# Changing a helical minibinder against a Rieske domain protein

The target is a Rieske domain-containing protein from a Flavobacteriales bacterium: MKKLLLLFLIISFCSQSCETNNNYIPDVYVQFQIPLTEIGGIGQAIYTNDNYGVKGIIIYHEGFNNYLAFDRACSYAPQENCEKVELDDILSPSFLVDSCCGSTFFLSDGTPTGGPASLPLKQYHTSTDGSYLYISN

The starting binder has 93 residues: WEAFKEYAHQFVIYLMEVLREGEERGDEAYLELAERLMAEFERFVAELEREAERAGERKIARRLREFMRLLRHAFRNAKRRFRREVREFRRRQ

Here is the predicted structure of the unmutated complex.
């Protein structure tokens, strides 16, 4: 009886939370391009216009023709306006920080490294034709 | 401090390149290399921290400790992903 109740609670909780996006970064349509010259060399990252994605997108040039794109919405409480990640210019450019909750994320994969966040940032697909980076979901 | 930040960022880029190469090839030897590189880097930073403490540079010592805390966490995440990806690669063989 206890195991059945626990299993039922887990199923009900997971279904409602995950599928309704109340606790995570929502899916929005993303399809745009940006010239590679606006991003810069390996190790450089930029912010896009806040109109892309949920709270804007960070583009990171990590390696040879290797670009990553993450939504700036923090995974802790993405509905709150202040919960937005920024490039960490104080401690290290390898990490993102949300100054509202104090969560930190690894720029190379979007995974949380500190603070209350426990889920990765939302990542978008990237591809390039040598002149433009295409960002999509 | 600014010179360290740039050096550390370049190290992280290289470390992740090693891991990605191993994931693409399905080769666990790349994780062993990454662990050796990380251990070497940790020893280097530990010496810098000790030098900063001896010099009375408490802010620098704290920043070095905090950076390593973040990096250790990120590396644990990356190793977990690496092992999962290699396992999946081998299944597809």
């Amino acid at each position: 009886m206890k195991k059945l109740l626990l299993l039922f609670l887990i199923i009900s909780f997971c279904s409602q939370s995950c599928e309704t996006n109340n606790n995570y970064i929502p899916d929005v349509y993303v399809q745009f391009q940006i010239p590679l010259t606006e991003i810069g060399g390996i190790g450089q990252a930029i912010y896009t216009n806040d109109n892309y994605g949920v709270k804007g997108i960070i583009i990171y040039h990590e390696g040879f023709n290797n670009y990553l794109a993450f939504d700036r919405a923090c995974s802790y409480a993405p509905q709150e306006n202040c919960e937005k990640v920024e490039l960490d210019d104080i401690l290290s450019p390898s990490f993102l920080v949300d100054s509202c909750c104090g969560s930190t994320f690894f720029l190379s994969d979007g995974t949380p490294t500190g603070g209350p966040a426990s889920l990765p940032l939302k990542q978008y697909h990237t591809s390039t034709d040598g002149s433009y980076l295409y960002i999509s979901n | 401090w600014e010179a360290f930040k740039e050096y550390a960022h370049q190290f992280v880029i290289y470390l992740m390149e090693v891991l990605r190469e191993g994931e693409e090839r399905g080769d666990e030897a790349y994780l062993e290399l990454a662990e050796r590189l990380m251990a070497e880097f940790e020893r280097f930073v530990a010496e810098l921290e000790r030098e900063a403490e001896r010099a009375g540079e408490r802010k620098i010592a704290r920043r070095l400790r905090e950076f390593m805390r973040l990096l250790r966490h990120a590396f644990r995440n990356a190793k977990r992903r690496f092992r999962r990806e290699v396992r999946e690669f081998r299944r597809r063989q």

The site combines strands and loops. Binder helix 1 lies against target Y60, E62, S94 and F106, while helix 3 runs from target L91 across F95 and T104 to T111 and T113. All structures and binding outcomes here are computed, with no affinity measurements behind them. Each design modifies the incumbent, the best design so far.

## Design 1: M16->L and L70->I

Binder M16, in helix 1, rests on target F106 and S108, and binder L70, in helix 3, touches target L91, F95 and T104. The pair is predicted to weaken binding greatly, and no reliable pose emerges. Both replacements remain hydrophobic, which suggests that shape matters at one or both positions.

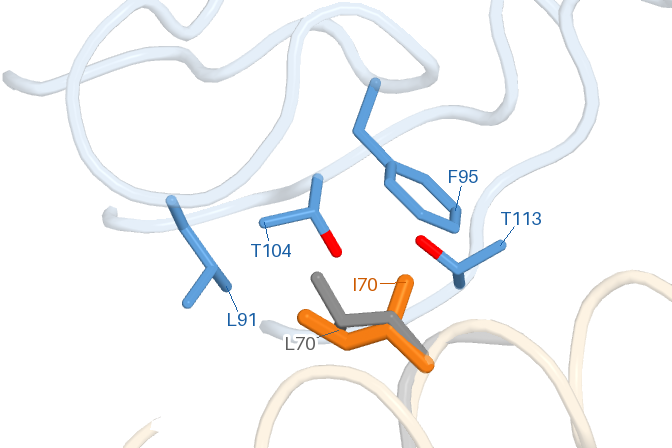
L70->I overlaid on the incumbent's pose, with the old side chain gray, the new one orange, and target L91, F95 and T104 blue. Each close-up shows one of several predicted models, with close polar atoms joined by dashes; some don't hold up in repeat predictions, and the text doesn't count them.

## Design 2: R20->T and F67->Y

In helix 1, R20 forms a salt bridge with target E62, while F67 in helix 3 meets target S92 and F95. This design comes out far behind in the prediction, with no dependable placement. Threonine cannot make the salt bridge, and tyrosine's hydroxyl may be awkward to bury.

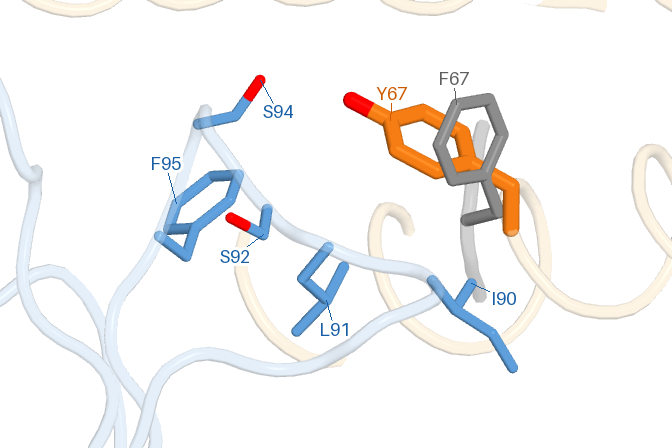
F67->Y beside target L91, S92 and F95.

## Design 3: L70->F and R81->K

Binder L70 sits against target L91, F95 and T104, and farther along helix 3, R81 pairs with target D109. The combination is computed to be strongly unfavorable. Its pose is uncertain, but phenylalanine could crowd the site, or the shorter lysine could pair less well.

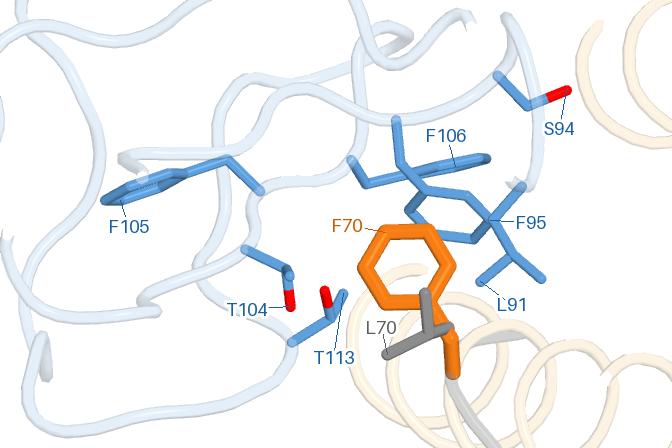
L70->F overlaid on the incumbent's pose, near target L91, F95 and T104.

## Design 4: R63->Y

R63, in binder helix 3, leans on target L91. Tyrosine here is predicted to be beneficial, and this design becomes the incumbent. Y63 contacts target I90, as do binder W1 and K5, with K5 leaving target L91. Binder H9 gives up target G43 and Y60 and hydrogen-bonds to the I90 backbone. Closer engagement of this hydrophobic loop residue may explain the gain.

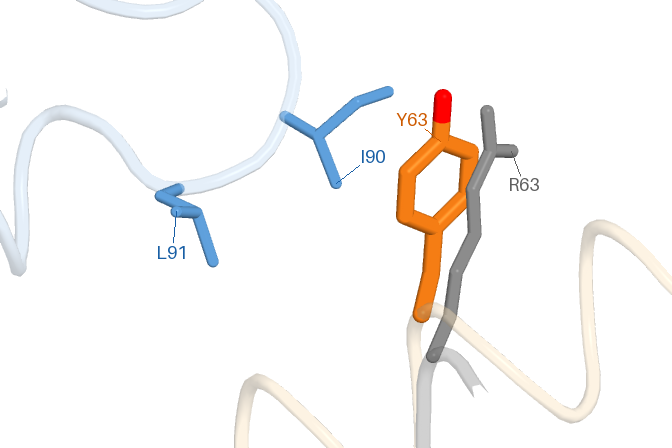
R63->Y beside target I90 and L91.

## Design 5: H9->Y and E66->H

H9, in helix 1, hydrogen-bonds to target S94 and the backbones of I90 and S92, whereas E66, in helix 3, only grazes target L91. The variant is much less likely to bind, by the model, and has no convincing pose. Disrupting histidine's hydrogen bonds is a plausible cause, though neither change is isolated.

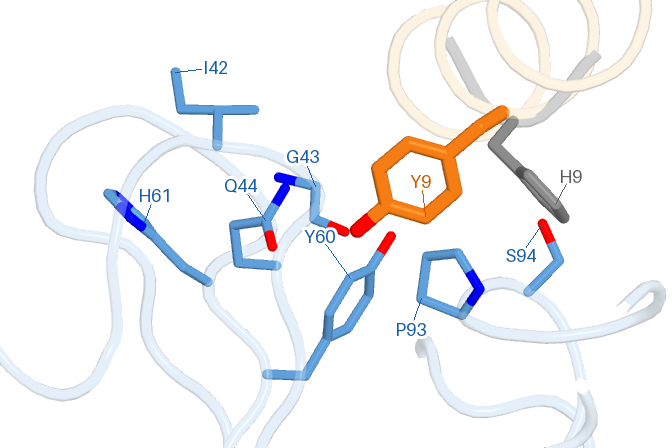
H9->Y overlaid on the incumbent's pose, among target G43, Y60, P93 and S94.

## Design 6: V12->I and F67->M

Helix 1 residue V12 touches target F106, and binder F67 lies against target L91, S94 and F95. Together the changes are predicted to be highly deleterious, leaving the pose unresolved. Isoleucine may be too bulky, or flexible methionine may substitute poorly for a flat ring.

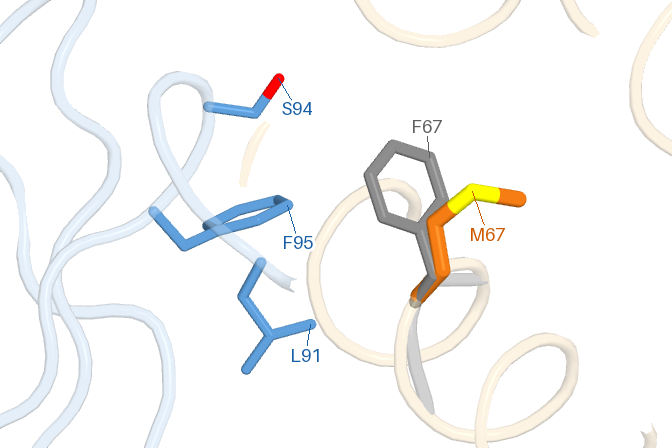
F67->M overlaid on the incumbent's pose, beside target L91, S94 and F95.

## Design 7: L70->R and H73->K

Binder L70 contacts target L91, F95, T104 and T113, and H73, a helical turn away, hydrogen-bonds to the target T113 backbone. The pair is predicted to strengthen binding and joins Y63 in the incumbent.

R70 keeps leucine's contacts and adds a salt bridge to target D88, while K73 touches target T113 without the hydrogen bond. Binder W1 and K5 replace H9 in bonding to the target I90 backbone. Arginine plausibly fits because its hydrocarbon stem packs while its charged tip reaches the acid, but K73 may also contribute.

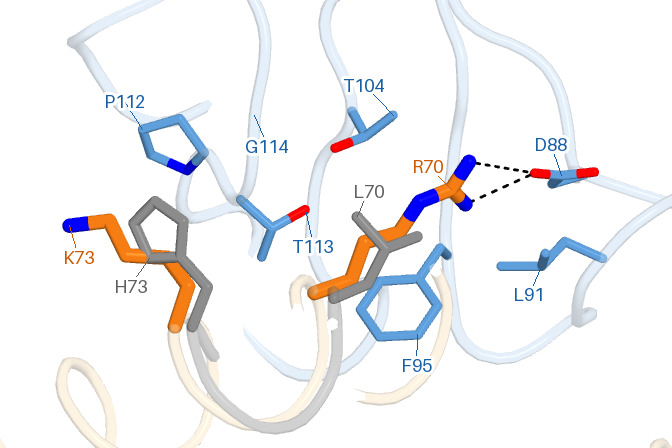
L70->R and H73->K with target D88, L91, F95 and T113.

## Design 8: V12->N

Binder V12 nestles against target S94 and F106. This single change is computed to be very unfavorable, and no trustworthy pose results. A polar amide probably pays too much to shed water beside an aromatic ring.

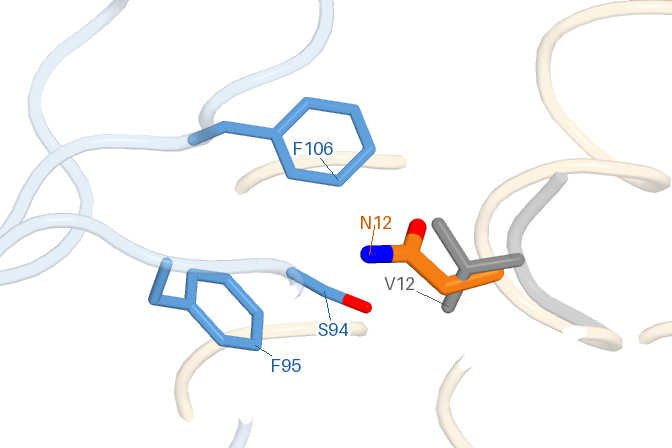
V12->N overlaid on the incumbent's pose, near target S94, F95 and F106.

## Design 9: R70->Q and K73->P

Binder R70 bridges to target D88, and binder K73 rests on target T113. In the prediction, this design falls far behind. Q70 hydrogen-bonds to target T104 and T113 but loses D88 and L91, while binder P73 still touches target T113. The lost charge pair, proline's disturbance of the helix, or both may be responsible.

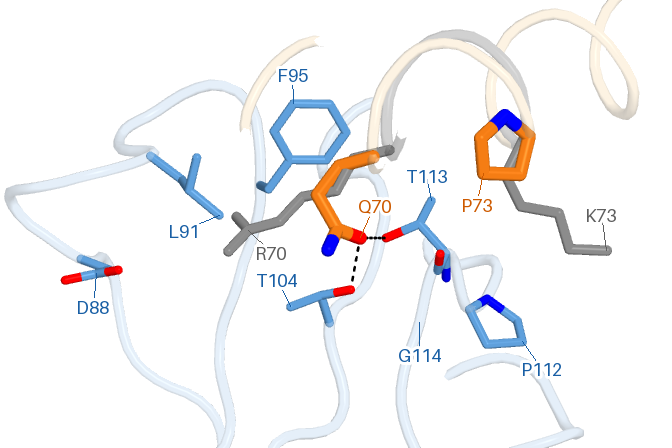
R70->Q and K73->P with target D88, L91, T104 and T113.

## Design 10: E28->P

E28, in binder helix 2, makes no lasting target contact. The change is predicted to be about neutral, so the incumbent stays. P28 also lies away from the target, which may explain the tolerance.

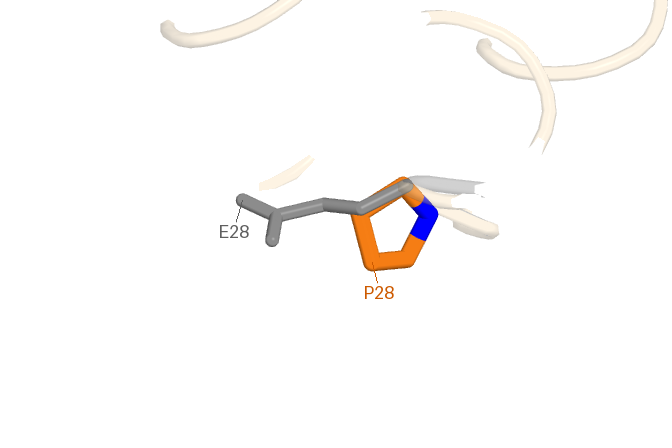
E28->P, with no target residue near enough to draw.

## Design 11: M16->W and R20->K

Binder M16 touches target F106 and S108, while binder R20 engages target E62 and the S108 backbone. The model makes this variant far less likely to bind. W16 keeps the same partners, and K20 retains the salt bridge but loses the backbone hydrogen bond. Binder V12 also slips off target S94. Tryptophan's bulk or lysine's more limited hydrogen bonding could be at fault.

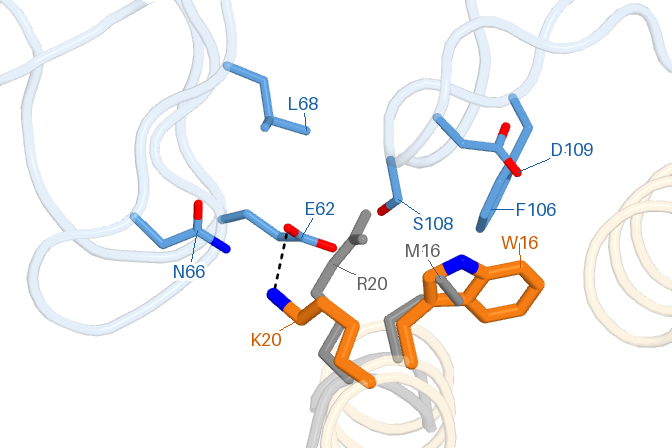
M16->W and R20->K beside target E62, F106 and S108.

## Design 12: K73->P and A74->M

These helix 3 neighbors touch target T113 and F106, respectively. Changing both is predicted to weaken binding sharply. The binder adopts a different pose, with P73 disengaged and M74 against target L91, F95 and T104. Proline may distort the helix, and methionine may not fit alanine's space.

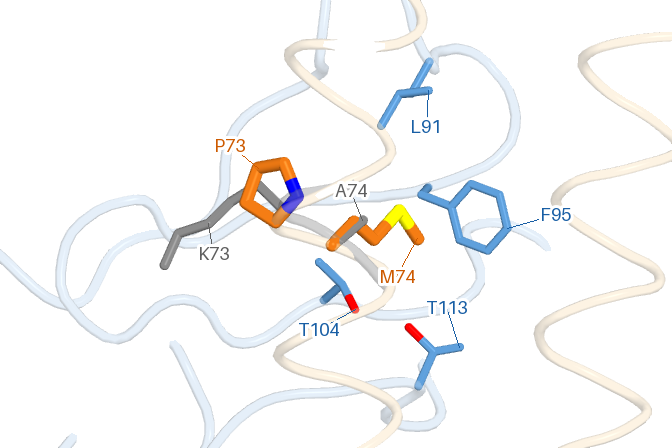
A74->M and K73->P near target L91, F95, T104 and T113, with the incumbent overlaid on the new pose.

## Design 13: W1->M and Y63->R

W1, in the binder's opening loop, hydrogen-bonds to the target I90 backbone, and binder Y63 contacts target I90 and L91. This design comes out ahead in the prediction, and both changes carry forward. M1 has no stable contact, the restored R63 touches target L91, and binder K5 loses its bond to target I90. These contacts do not explain the gain. Since tyrosine was favored in design 4, the preference at 63 may depend on the surrounding sequence, or M1 may outweigh a cost.

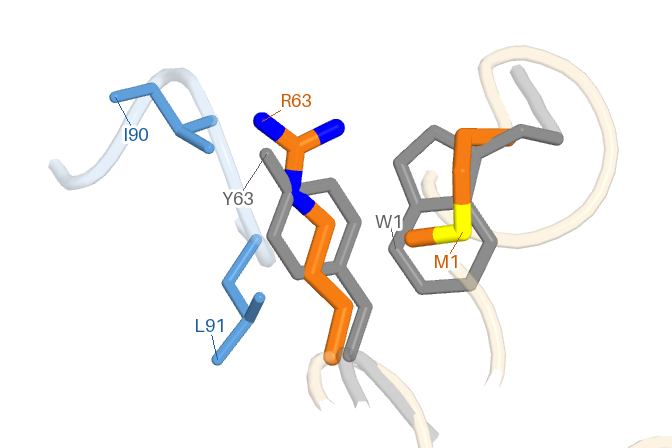
Y63->R and W1->M with target I90 and L91.

## Design 14: R70->I and N77->H

Binder R70 pairs with target D88, and N77, also in helix 3, hydrogen-bonds to target T111. The result is computed to be markedly unfavorable. The pose shifts: I70 keeps the packing without the salt bridge, and H77 moves to target T113. Losing either polar anchor could account for this.

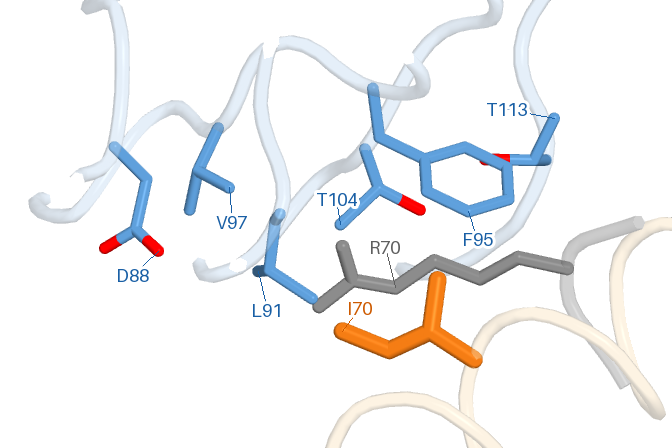
R70->I among target D88, L91, F95 and T104.

## Design 15: R69->S and N77->D

In helix 3, R69 has no persistent target partner, while N77 bonds to target T111. These changes are predicted to be severely deleterious. The binder docks differently, with S69 still free and D77 against target G114. Aspartate lacks asparagine's hydrogen-bond donor, and both changes make the binder more negative near an acidic site; either effect may matter.

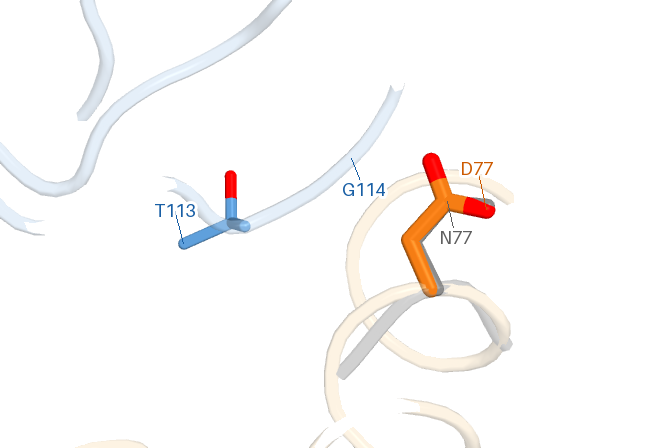
N77->D near target T113 and G114, with the incumbent overlaid on the new pose.

## Design 16: L71->Y and A74->G

On helix 3, L71 just brushes target F95, and A74 sits on target F106. The prediction puts this pair far behind the incumbent. Y71 reaches target F95 and F106, but G74 hardly meets the target. Glycine may loosen the helix and leave a gap, or tyrosine may crowd the interface.

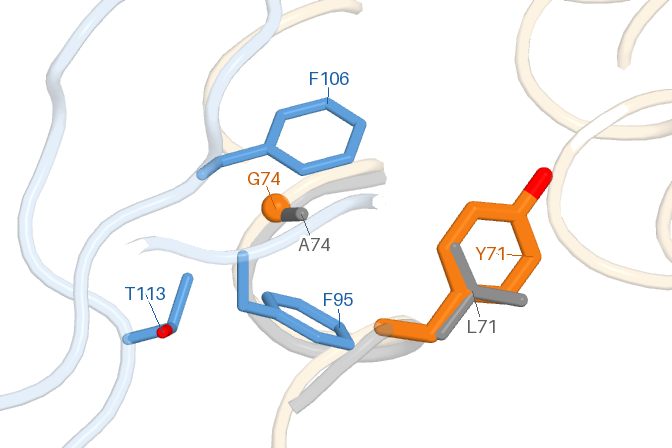
A74->G and L71->Y beside target F95, F106 and T113.

## The final design and what the target wants

Design 13 is the best overall, far ahead of the start in the prediction. It carries W1->M, L70->R and H73->K: MEAFKEYAHQFVIYLMEVLREGEERGDEAYLELAERLMAEFERFVAELEREAERAGERKIARRLREFMRRLRKAFRNAKRRFRREVREFRRRQ

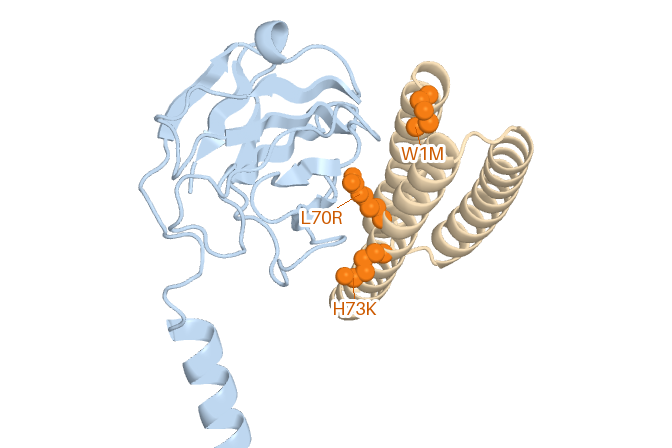
The final complex, with the target pale blue, the binder pale orange and side chains that differ from the start as orange spheres.

The predictions favor a closely fitted hydrophobic center: small V12 and A74 and flexible M16 against target F106, and aromatic F67 against target L91 and F95. Binder K5, R63 and E66 also cover target L91.

Around that center, they favor polar side chains with specific partners. Binder H9 hydrogen-bonds to target G43 and S94, and binder N77 to target T111. Arginines at binder positions 20 and 70 reach target E62 and D88, while binder K73 rests on target T113.

The clearest thing to avoid is a polar residue such as asparagine at binder position 12. The predictions also disfavor reshaping the hydrophobic center, removing the polar anchors, and placing proline or glycine on the contact face of helix 3, although those lessons come from paired changes and are less certain for any single residue.